# Antibody Fv mutants against a Cellulosilyticum DUF2577 family protein

A phenylalanine on a β-strand marks this site on the target, a DUF2577 family protein from Cellulosilyticum, with an isoleucine to one side and an acidic loop to the other. All structures and binding changes described here are computed predictions, not measurements.

Target sequence: MINNPYNGILSIIKQQNNTSSPAVVIGKVISNNPLSVSIGELFLDREDLMVNENIKGFNQGDTLAMVPTSNKQKYIILCKVVNL

Starting Fv: VH: DVQLQESGPSLVKPSQTLSLTCSVTGDSITNGAWSWIRKFPGNRLEYMGYVANPENIYYNPSLKSRISITRDTSKNQYYLDLNSVTTEDTATYYCANLQLTYWGQGTLVTVSA VL: DIVLTQSPATLSVTPGNSVSLSCRASQSIRRKLHWYQQKSHESPRLLIKFADELESGIPSRFSGSGSGTDFTLSINSVETEDFGMYFCQQSELLPPTFGGGTKLEIK

Structure prediction before any mutation:
């Protein structure tokens, strides 16, 4: 039985990391000027969004691959995606 | 500047369809998403839904399948159809942009026998 | 749906005095809370967006504060043109929802 102080610290770190694991989510462009995006019922506006600078623009109905920041105050738009 | 104006009948009988038009000037409706909101007697506001394109439409679940929002880009207009109305649908109806920064003047629709 | 509860329902004030209006959300909406004024026979007018950002053309006597679930609209030195209804509105989740309103009236 390993009973040392590092196990307590590791448990706290693992617990925090588990709650901050990023997942790719799918967003849909509602409007493009100003930019508004929905993820299910979640409504995102320009203050919630960071954009891959290489994306030239957005159209209504574009589907986006997105990732939240670790504090979930912003969502990063990675790219446009399509179903084949 | 963007301007919105509602038009349609001010009186609708129960069980009929309430149909309203919003005319948009000062910008193309293809450049945004467009909302319907209503205000009941007693100052309760309800967001009804928006239209961006035919495949990007949102309806408030409280209205279930009674509501339809459509648009005609050639006329720069969008429309509200609310089916099977009752007296509880009596309200002032507003059109507005998605961000709710530009509003029409509102039109009172009374549902009465 | 996210419920917004405004208090008080009615607020009587003498012009020149300052007031604060409260809006509380049933769950966190971060800073996605907006304030509207509506006078009789007019459409709603946006005053404050995103909790504390003054809309262009709105007098600086209006200000907003708060985050999460508890928000305040403040009017410094109320003027006679300020009487009417005030609504809060959230844009965190669809559907957007509105508070029940606060009536600001002359004392």
């Amino acid at each position: 039985m390993i009973n040392n102080p590092y196990n307590g610290i590791l448990s706290i770190i693992k617990q925090q990391n588990n709650t901050s694991s990023p997942a790719v989510v799918i967003g849909k462009v509602i409007s493009n000027n100003p930019l508004s995006v929905s993820i299910g019922e979640l409504f995102l506006d320009r203050e919630d969004l960071m954009v891959n600078e290489n994306i030239k623009g957005f159209n209504q109905g574009d589907t986006l691959a997105m990732v939240p920041t670790s504090n979930k105050q912003k969502y990063i738009i990675l790219c446009k995606v399509v179903n084949l | 500047d963007v301007q919105l104006q509602e038009s349609g009948p001010s009186l609708v009988k129960p069980s009929q369809t309430l149909s309203l038009t919003c005319s948009v000037t000062g910008d193309s409706i293809t450049n945004g998403a467009w909302s319907w909101i209503r205000k009941f007697p007693g100052n309760r506001l309800e967001y009804m839904g928006y239209v961006a394109n035919p495949e990007n439409i949102y309806y408030n679940p409280s209205l279930k399948s009674r509501i339809s929002i459509t648009r005609d880009t050639s006329k720069n207009q969008y429309y509200l159809d609310l089916n099977s109305v009752t007296t509880e649908d009596t309200a002032t109806y507003y059109c507005a942009n998605l961000q709710l920064t530009y509003w029409g003047q509102g039109t009172l629709v009374t549902v009465s026998a | 749906d996210i419920v917004l509860t405004q208090s008080p329902a009615t607020l009587s004030v003498t012009p020149g005095n300052s007031v604060s209006l409260s809006c509380r959300a049933s769950q966190s909406i971060r800073r996605k809370l907006h304030w509207y004024q509506q006078k009789s026979h007019e459409s709603p007018r946006l005053l404050i967006k995103f909790a504390d950002e003054l809309e262009s053309g709105i007098p600086s006597r209006f200000s907003g504060s708060g985050s999460g679930t508890d928000f305040t609209l403040s009017i410094n030195s109320v003027e006679t043109e300020d009487f009417g209804m005030y609504f809060c509105q959230q844009s965190e989740l669809l559907p957007p929802t509105f508070g029940g309103g606060t009536k600001l009236e002359i004392k």

Binder residues carry H: or L: for the heavy or light chain, and target residues have no prefix. Numbering is sequential along each chain. Each mutant is built on and compared with the reference, the best design so far.

## L: leucine 93 to tyrosine

Introduced into the reference, leucine 93 to tyrosine produces a predicted loss in binding. L:Leu93, in CDR-L3, packs against Leu42. The mutant has no reliable modelled pose, so poor accommodation of the larger ring is only a possible explanation.

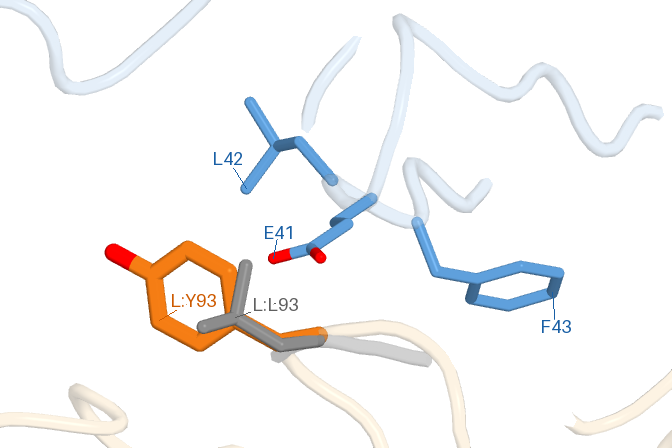
L: leucine 93 to tyrosine beside Glu41, Leu42 and Phe43, with the old side chain gray, the new one orange and target residues blue. Here and below, any dashes link polar atoms that lie close in one sampled model; the text counts only contacts that most of the models share.

## H: tyrosine 50 to methionine

The predicted affinity with tyrosine 50 to methionine falls far below the reference. H:Tyr50, in CDR-H2, rests against Ile30. The mutant cannot be placed with confidence, but a flexible chain may be a poor substitute for a rigid ring.

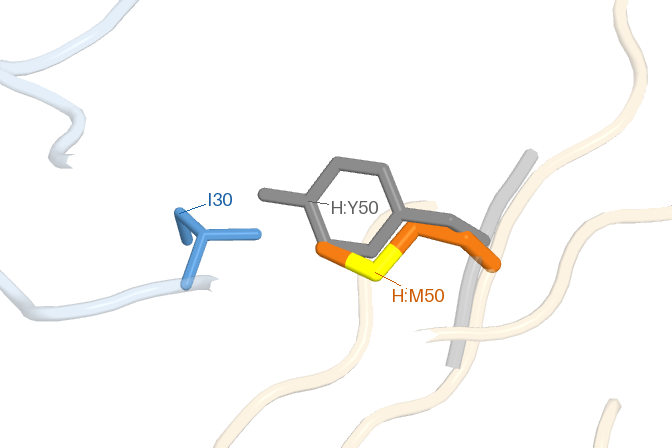
H: tyrosine 50 to methionine beside Ile30.

## L: phenylalanine 50 to leucine

For phenylalanine 50 to leucine, the computed verdict on binding is roughly neutral. L:Phe50, in CDR-L2, lies against Asp45 and Glu47. Leucine retains only Glu47, and L:Arg30 loses its hydrogen bond to the Gln73 backbone. These lost contacts appear to matter little.

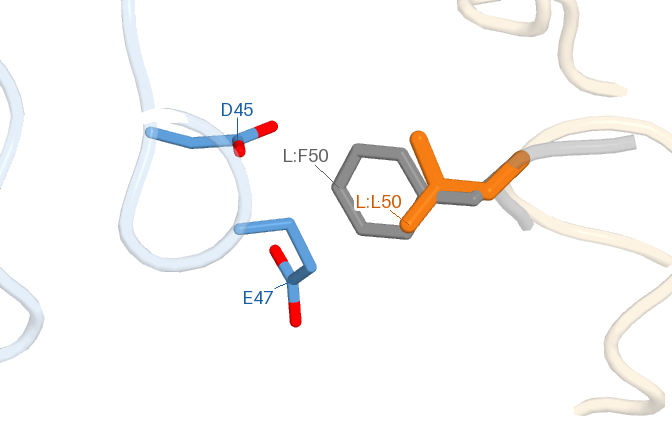
L: phenylalanine 50 to leucine beside Asp45 and Glu47.

## H: alanine 52 to leucine

Set against the reference, alanine 52 to leucine underperforms by a wide margin in predicted binding. H:Ala52, in CDR-H2, packs its methyl group against Gln60. No dependable pose emerges for leucine, which may be too large for the space.

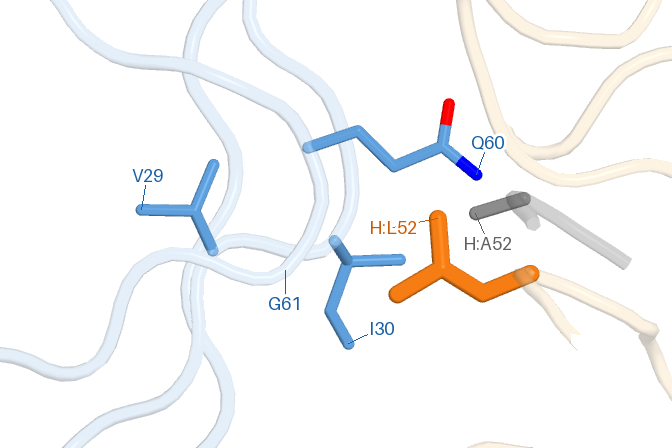
H: alanine 52 to leucine beside Val29, Ile30, Gln60 and Gly61.

## H: asparagine 31 to serine with L: leucine 94 to alanine

For binding to the target, asparagine 31 to serine with leucine 94 to alanine is predicted to be detrimental. H:Asn31, in CDR-H1, only grazes Asn32 and Asn33. L:Leu94, in CDR-L3, packs against Glu41 and Phe43 and shares a backbone hydrogen bond with Glu41. Lost leucine packing is a plausible cause, but the pose is uncertain and neither mutation is tested alone.

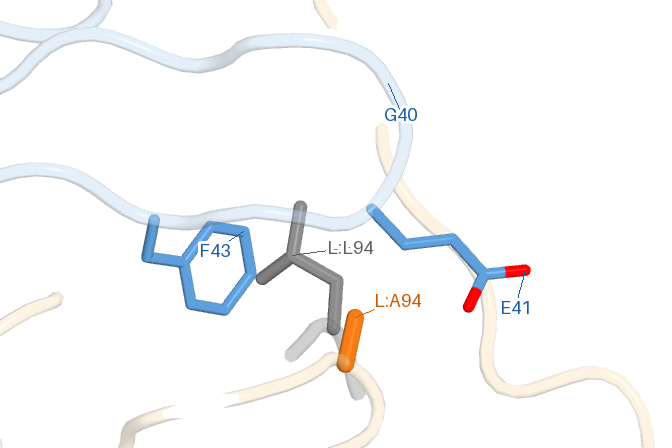
L: leucine 94 to alanine beside Gly40, Glu41 and Phe43.

## H: alanine 52 to valine

Should alanine 52 to valine be adopted, the target is expected to be held much more weakly. The close contact of H:Ala52 with Gln60 again gives way to an uncertain pose. Together with leucine, this suggests little room beyond a methyl group.

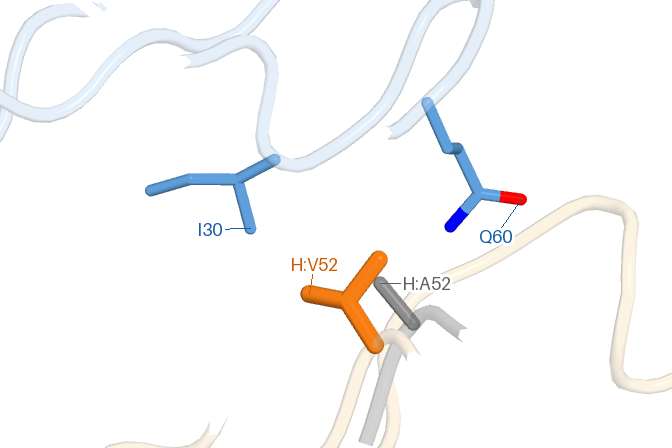
H: alanine 52 to valine beside Ile30 and Gln60.

## L: leucine 93 to histidine

Placed in the reference, leucine 93 to histidine produces a large predicted loss in binding. A polar ring replaces the leucine that meets Leu42, and no trustworthy pose results. Both rings tried here fare worse, suggesting a preference for aliphatic shape.

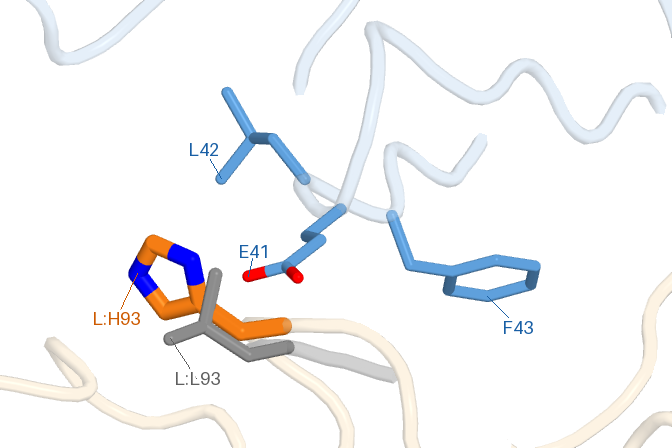
L: leucine 93 to histidine beside Glu41, Leu42 and Phe43.

## L: phenylalanine 50 to tyrosine with L: leucine 94 to isoleucine

Predicted affinity with phenylalanine 50 to tyrosine and leucine 94 to isoleucine improves on the reference. L:Tyr50 keeps the packing against Asp45 and Glu47, extends it to Arg46 and hydrogen-bonds to Asp45, as its added hydroxyl allows. L:Glu53 gains a salt bridge with Arg46. L:Ile94 preserves the leucine's contacts with Glu41 and Phe43. The credit cannot be divided between the mutations, and both enter the reference.

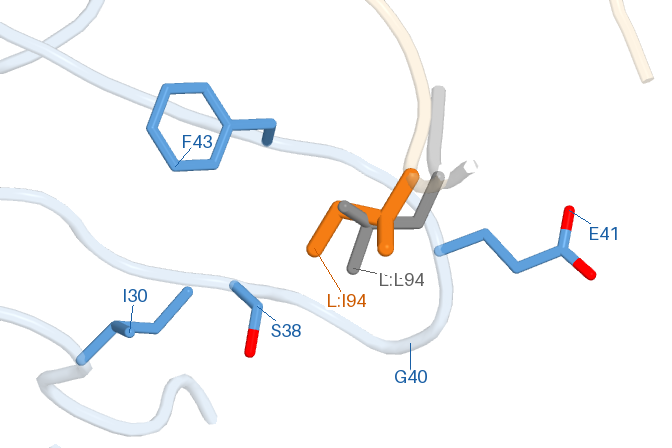
L: leucine 94 to isoleucine beside Ile30, Ser38, Gly40, Glu41 and Phe43.

## H: tyrosine 50 to valine

For tyrosine 50 to valine, the computed verdict on binding is strongly unfavorable. H:Val50 touches Phe43 instead of Ile30. H:Asn56 loses its hydrogen bond to the Val29 backbone, while L:Lys32 loses its bond to the Phe43 backbone and its packing against Asp48. As with methionine, hydrophobicity alone seems insufficient, and the ring may help seat both chains.

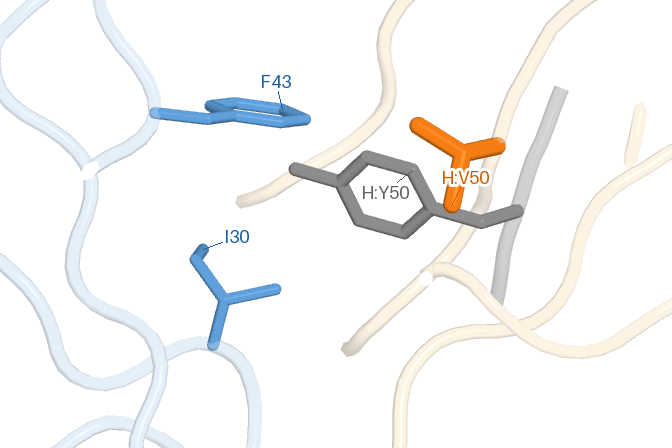
H: tyrosine 50 to valine beside Ile30 and Phe43.

## L: tyrosine 50 to aspartate

Set against the reference, tyrosine 50 to aspartate roughly matches it in predicted binding. The ring's packing and hydrogen bond disappear, leaving a negative charge near Asp45 and Glu47. The backbone bonds from L:Arg30 to Gln73 and from L:Lys32 to Phe43 also go, as does the lysine's packing against Asp48. The contacts do not explain this tolerance. L:Tyr50 is retained.

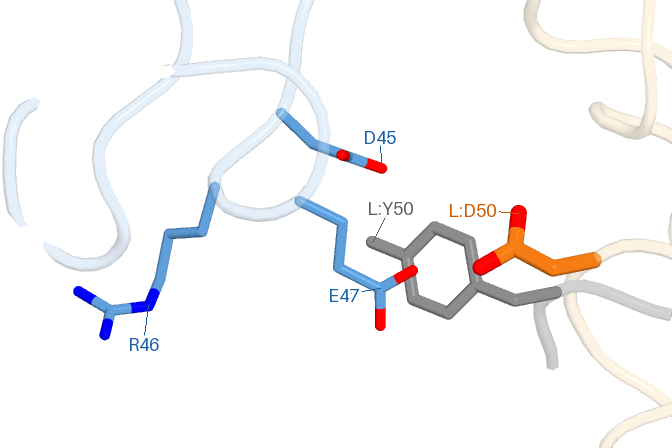
L: tyrosine 50 to aspartate beside Asp45, Arg46 and Glu47.

## L: lysine 32 to arginine

For binding to the target, lysine 32 to arginine is predicted to be detrimental. L:Lys32, in CDR-L1, forms salt bridges with Asp45 and Asp48, packs against Asp48 and hydrogen-bonds to the Phe43 backbone. Arginine keeps only the Asp48 bridge. The links from L:Arg30 to Gln73 and from L:Glu53 to Arg46 are also lost. The compact ammonium group probably fits among these oxygens better than a broad guanidinium.

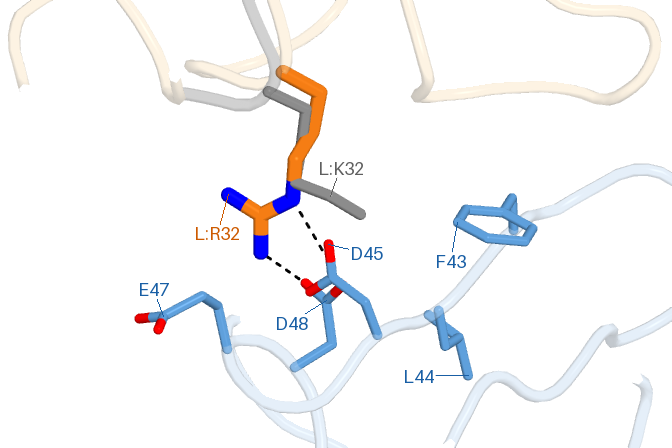
L: lysine 32 to arginine beside Phe43, Leu44, Asp45, Glu47 and Asp48.

## L: serine 91 to glycine

Should serine 91 to glycine be adopted, the target is expected to be held about as tightly. Either residue at this CDR-L3 position merely brushes Phe43, although with glycine L:Lys32 stops packing against Asp48. The serine side chain appears to contribute little.

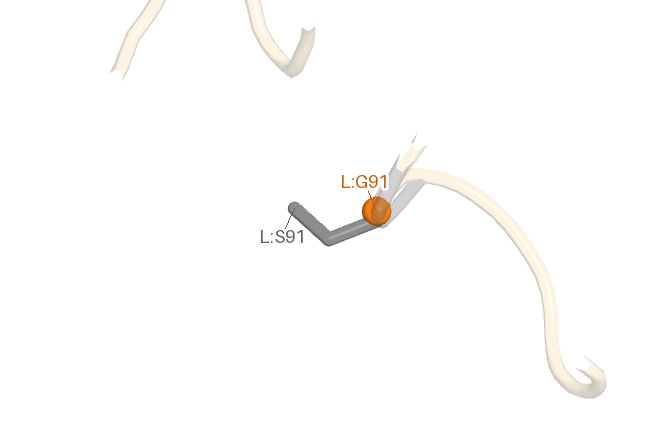
L: serine 91 to glycine, with the old binder laid onto the new pose and no target residue close enough to draw.

## L: glutamate 92 to leucine

Introduced into the reference, glutamate 92 to leucine produces a predicted gain in binding. L:Glu92, in CDR-L3, meets the target through a main-chain hydrogen bond with Phe43. Leucine keeps this bond and adds packing against Leu42, while L:Arg30 now packs against Gln73. Hydrophobic contact and the removal of a negative charge near an acidic surface may both help. This mutant becomes the reference.

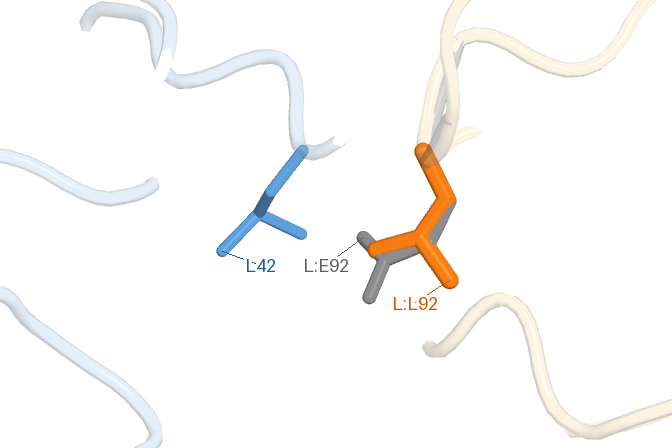
L: glutamate 92 to leucine beside Leu42.

## H: leucine 98 to asparagine

Predicted affinity with leucine 98 to asparagine declines sharply from the reference. H:Leu98, in CDR-H3, packs against Ile30 and Phe43, which asparagine scarcely reaches. H:Gln99 also loses its hydrogen bond to Ser36. New hydrogen bonds from H:Thr30 and H:Asn53 to Gln60 apparently cannot offset placing a polar amide on this hydrophobic patch.

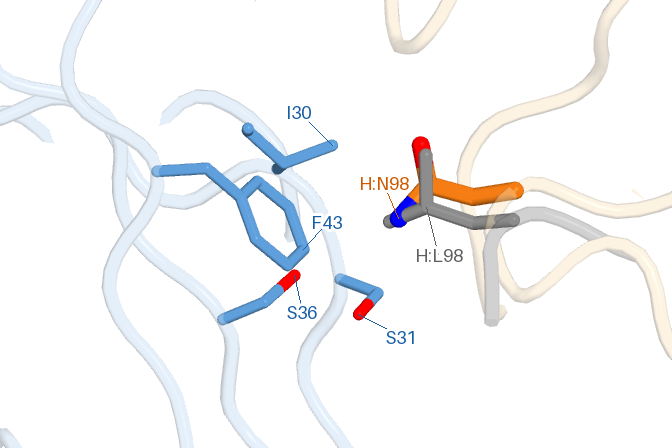
H: leucine 98 to asparagine beside Ile30, Ser31, Ser36 and Phe43.

## H: glutamine 99 to phenylalanine

For glutamine 99 to phenylalanine, the computed verdict on binding is about neutral. H:Gln99, in CDR-H3, hydrogen-bonds to Ser31 and Ser36 and rests against Pro34. Phenylalanine packs against these same residues and Phe43, so added packing may balance the lost bonds. Glutamine stays in the reference.

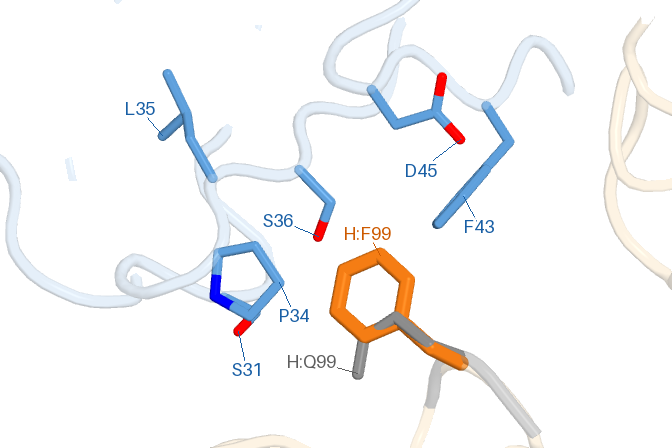
H: glutamine 99 to phenylalanine beside Ser31, Pro34, Leu35, Ser36, Phe43 and Asp45.

## L: proline 95 to glutamine

Set against the reference, proline 95 to glutamine outperforms it in predicted binding. Neither residue at this CDR-L3 position makes a persistent target contact. H:Asn56 stops packing against Lys28, and L:Leu92 and L:Leu93 both cease to pack against Leu42. The contacts do not account for the gain, though removing proline may let the loop settle differently. The mutation is carried forward.

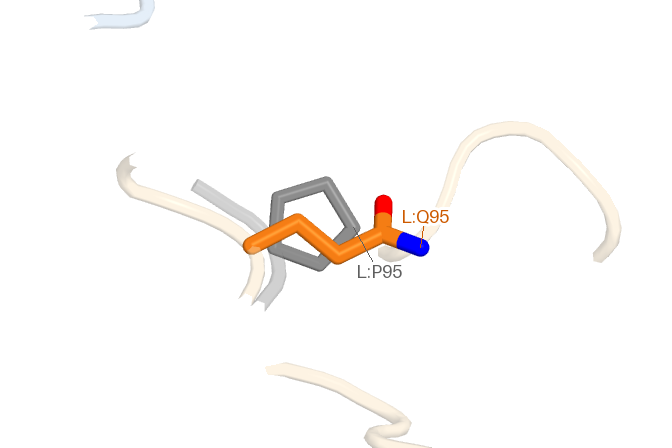
L: proline 95 to glutamine, with no target residue close enough to draw.

## The resulting design

The best design carries L:Tyr50, L:Leu92, L:Ile94 and L:Gln95 with an unchanged heavy chain. Its interface is confidently modelled, and its predicted binding is far better than that of the starting Fv.

Final Fv: VH: DVQLQESGPSLVKPSQTLSLTCSVTGDSITNGAWSWIRKFPGNRLEYMGYVANPENIYYNPSLKSRISITRDTSKNQYYLDLNSVTTEDTATYYCANLQLTYWGQGTLVTVSA VL: DIVLTQSPATLSVTPGNSVSLSCRASQSIRRKLHWYQQKSHESPRLLIKYADELESGIPSRFSGSGSGTDFTLSINSVETEDFGMYFCQQSLLIQPTFGGGTKLEIK

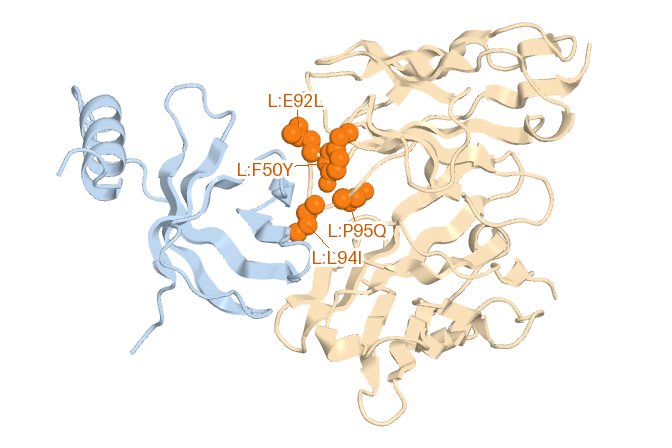
The whole final complex, with the target pale blue, the binder pale orange and side chains that differ from the start as orange spheres.

## What the predictions favor at this site

The predictions favor hydrophobic cover over Ile30 and Phe43, with the aromatic H:Tyr50 against Ile30 and the aliphatic H:Leu98 against both. Near Gln60 they favor a residue as small as H:Ala52. At the acidic loop, L:Lys32 is preferred to arginine for reaching Asp45, Asp48 and the Phe43 backbone.

CDR-L3 pairs with the backbone of Glu41 and Phe43, and the favored version has aliphatic side chains at L:92, L:93 and L:94, followed by glutamine in place of proline. Packing against Leu42 itself appears dispensable. L:50, L:91 and H:99 tolerate the alternatives tried.

The changes to avoid, according to these predictions, are replacing the H:50 ring with methionine or valine, adding bulk at H:52, putting a polar amide at H:98, arginine at L:32 or a ring at L:93, and possibly shortening L:94.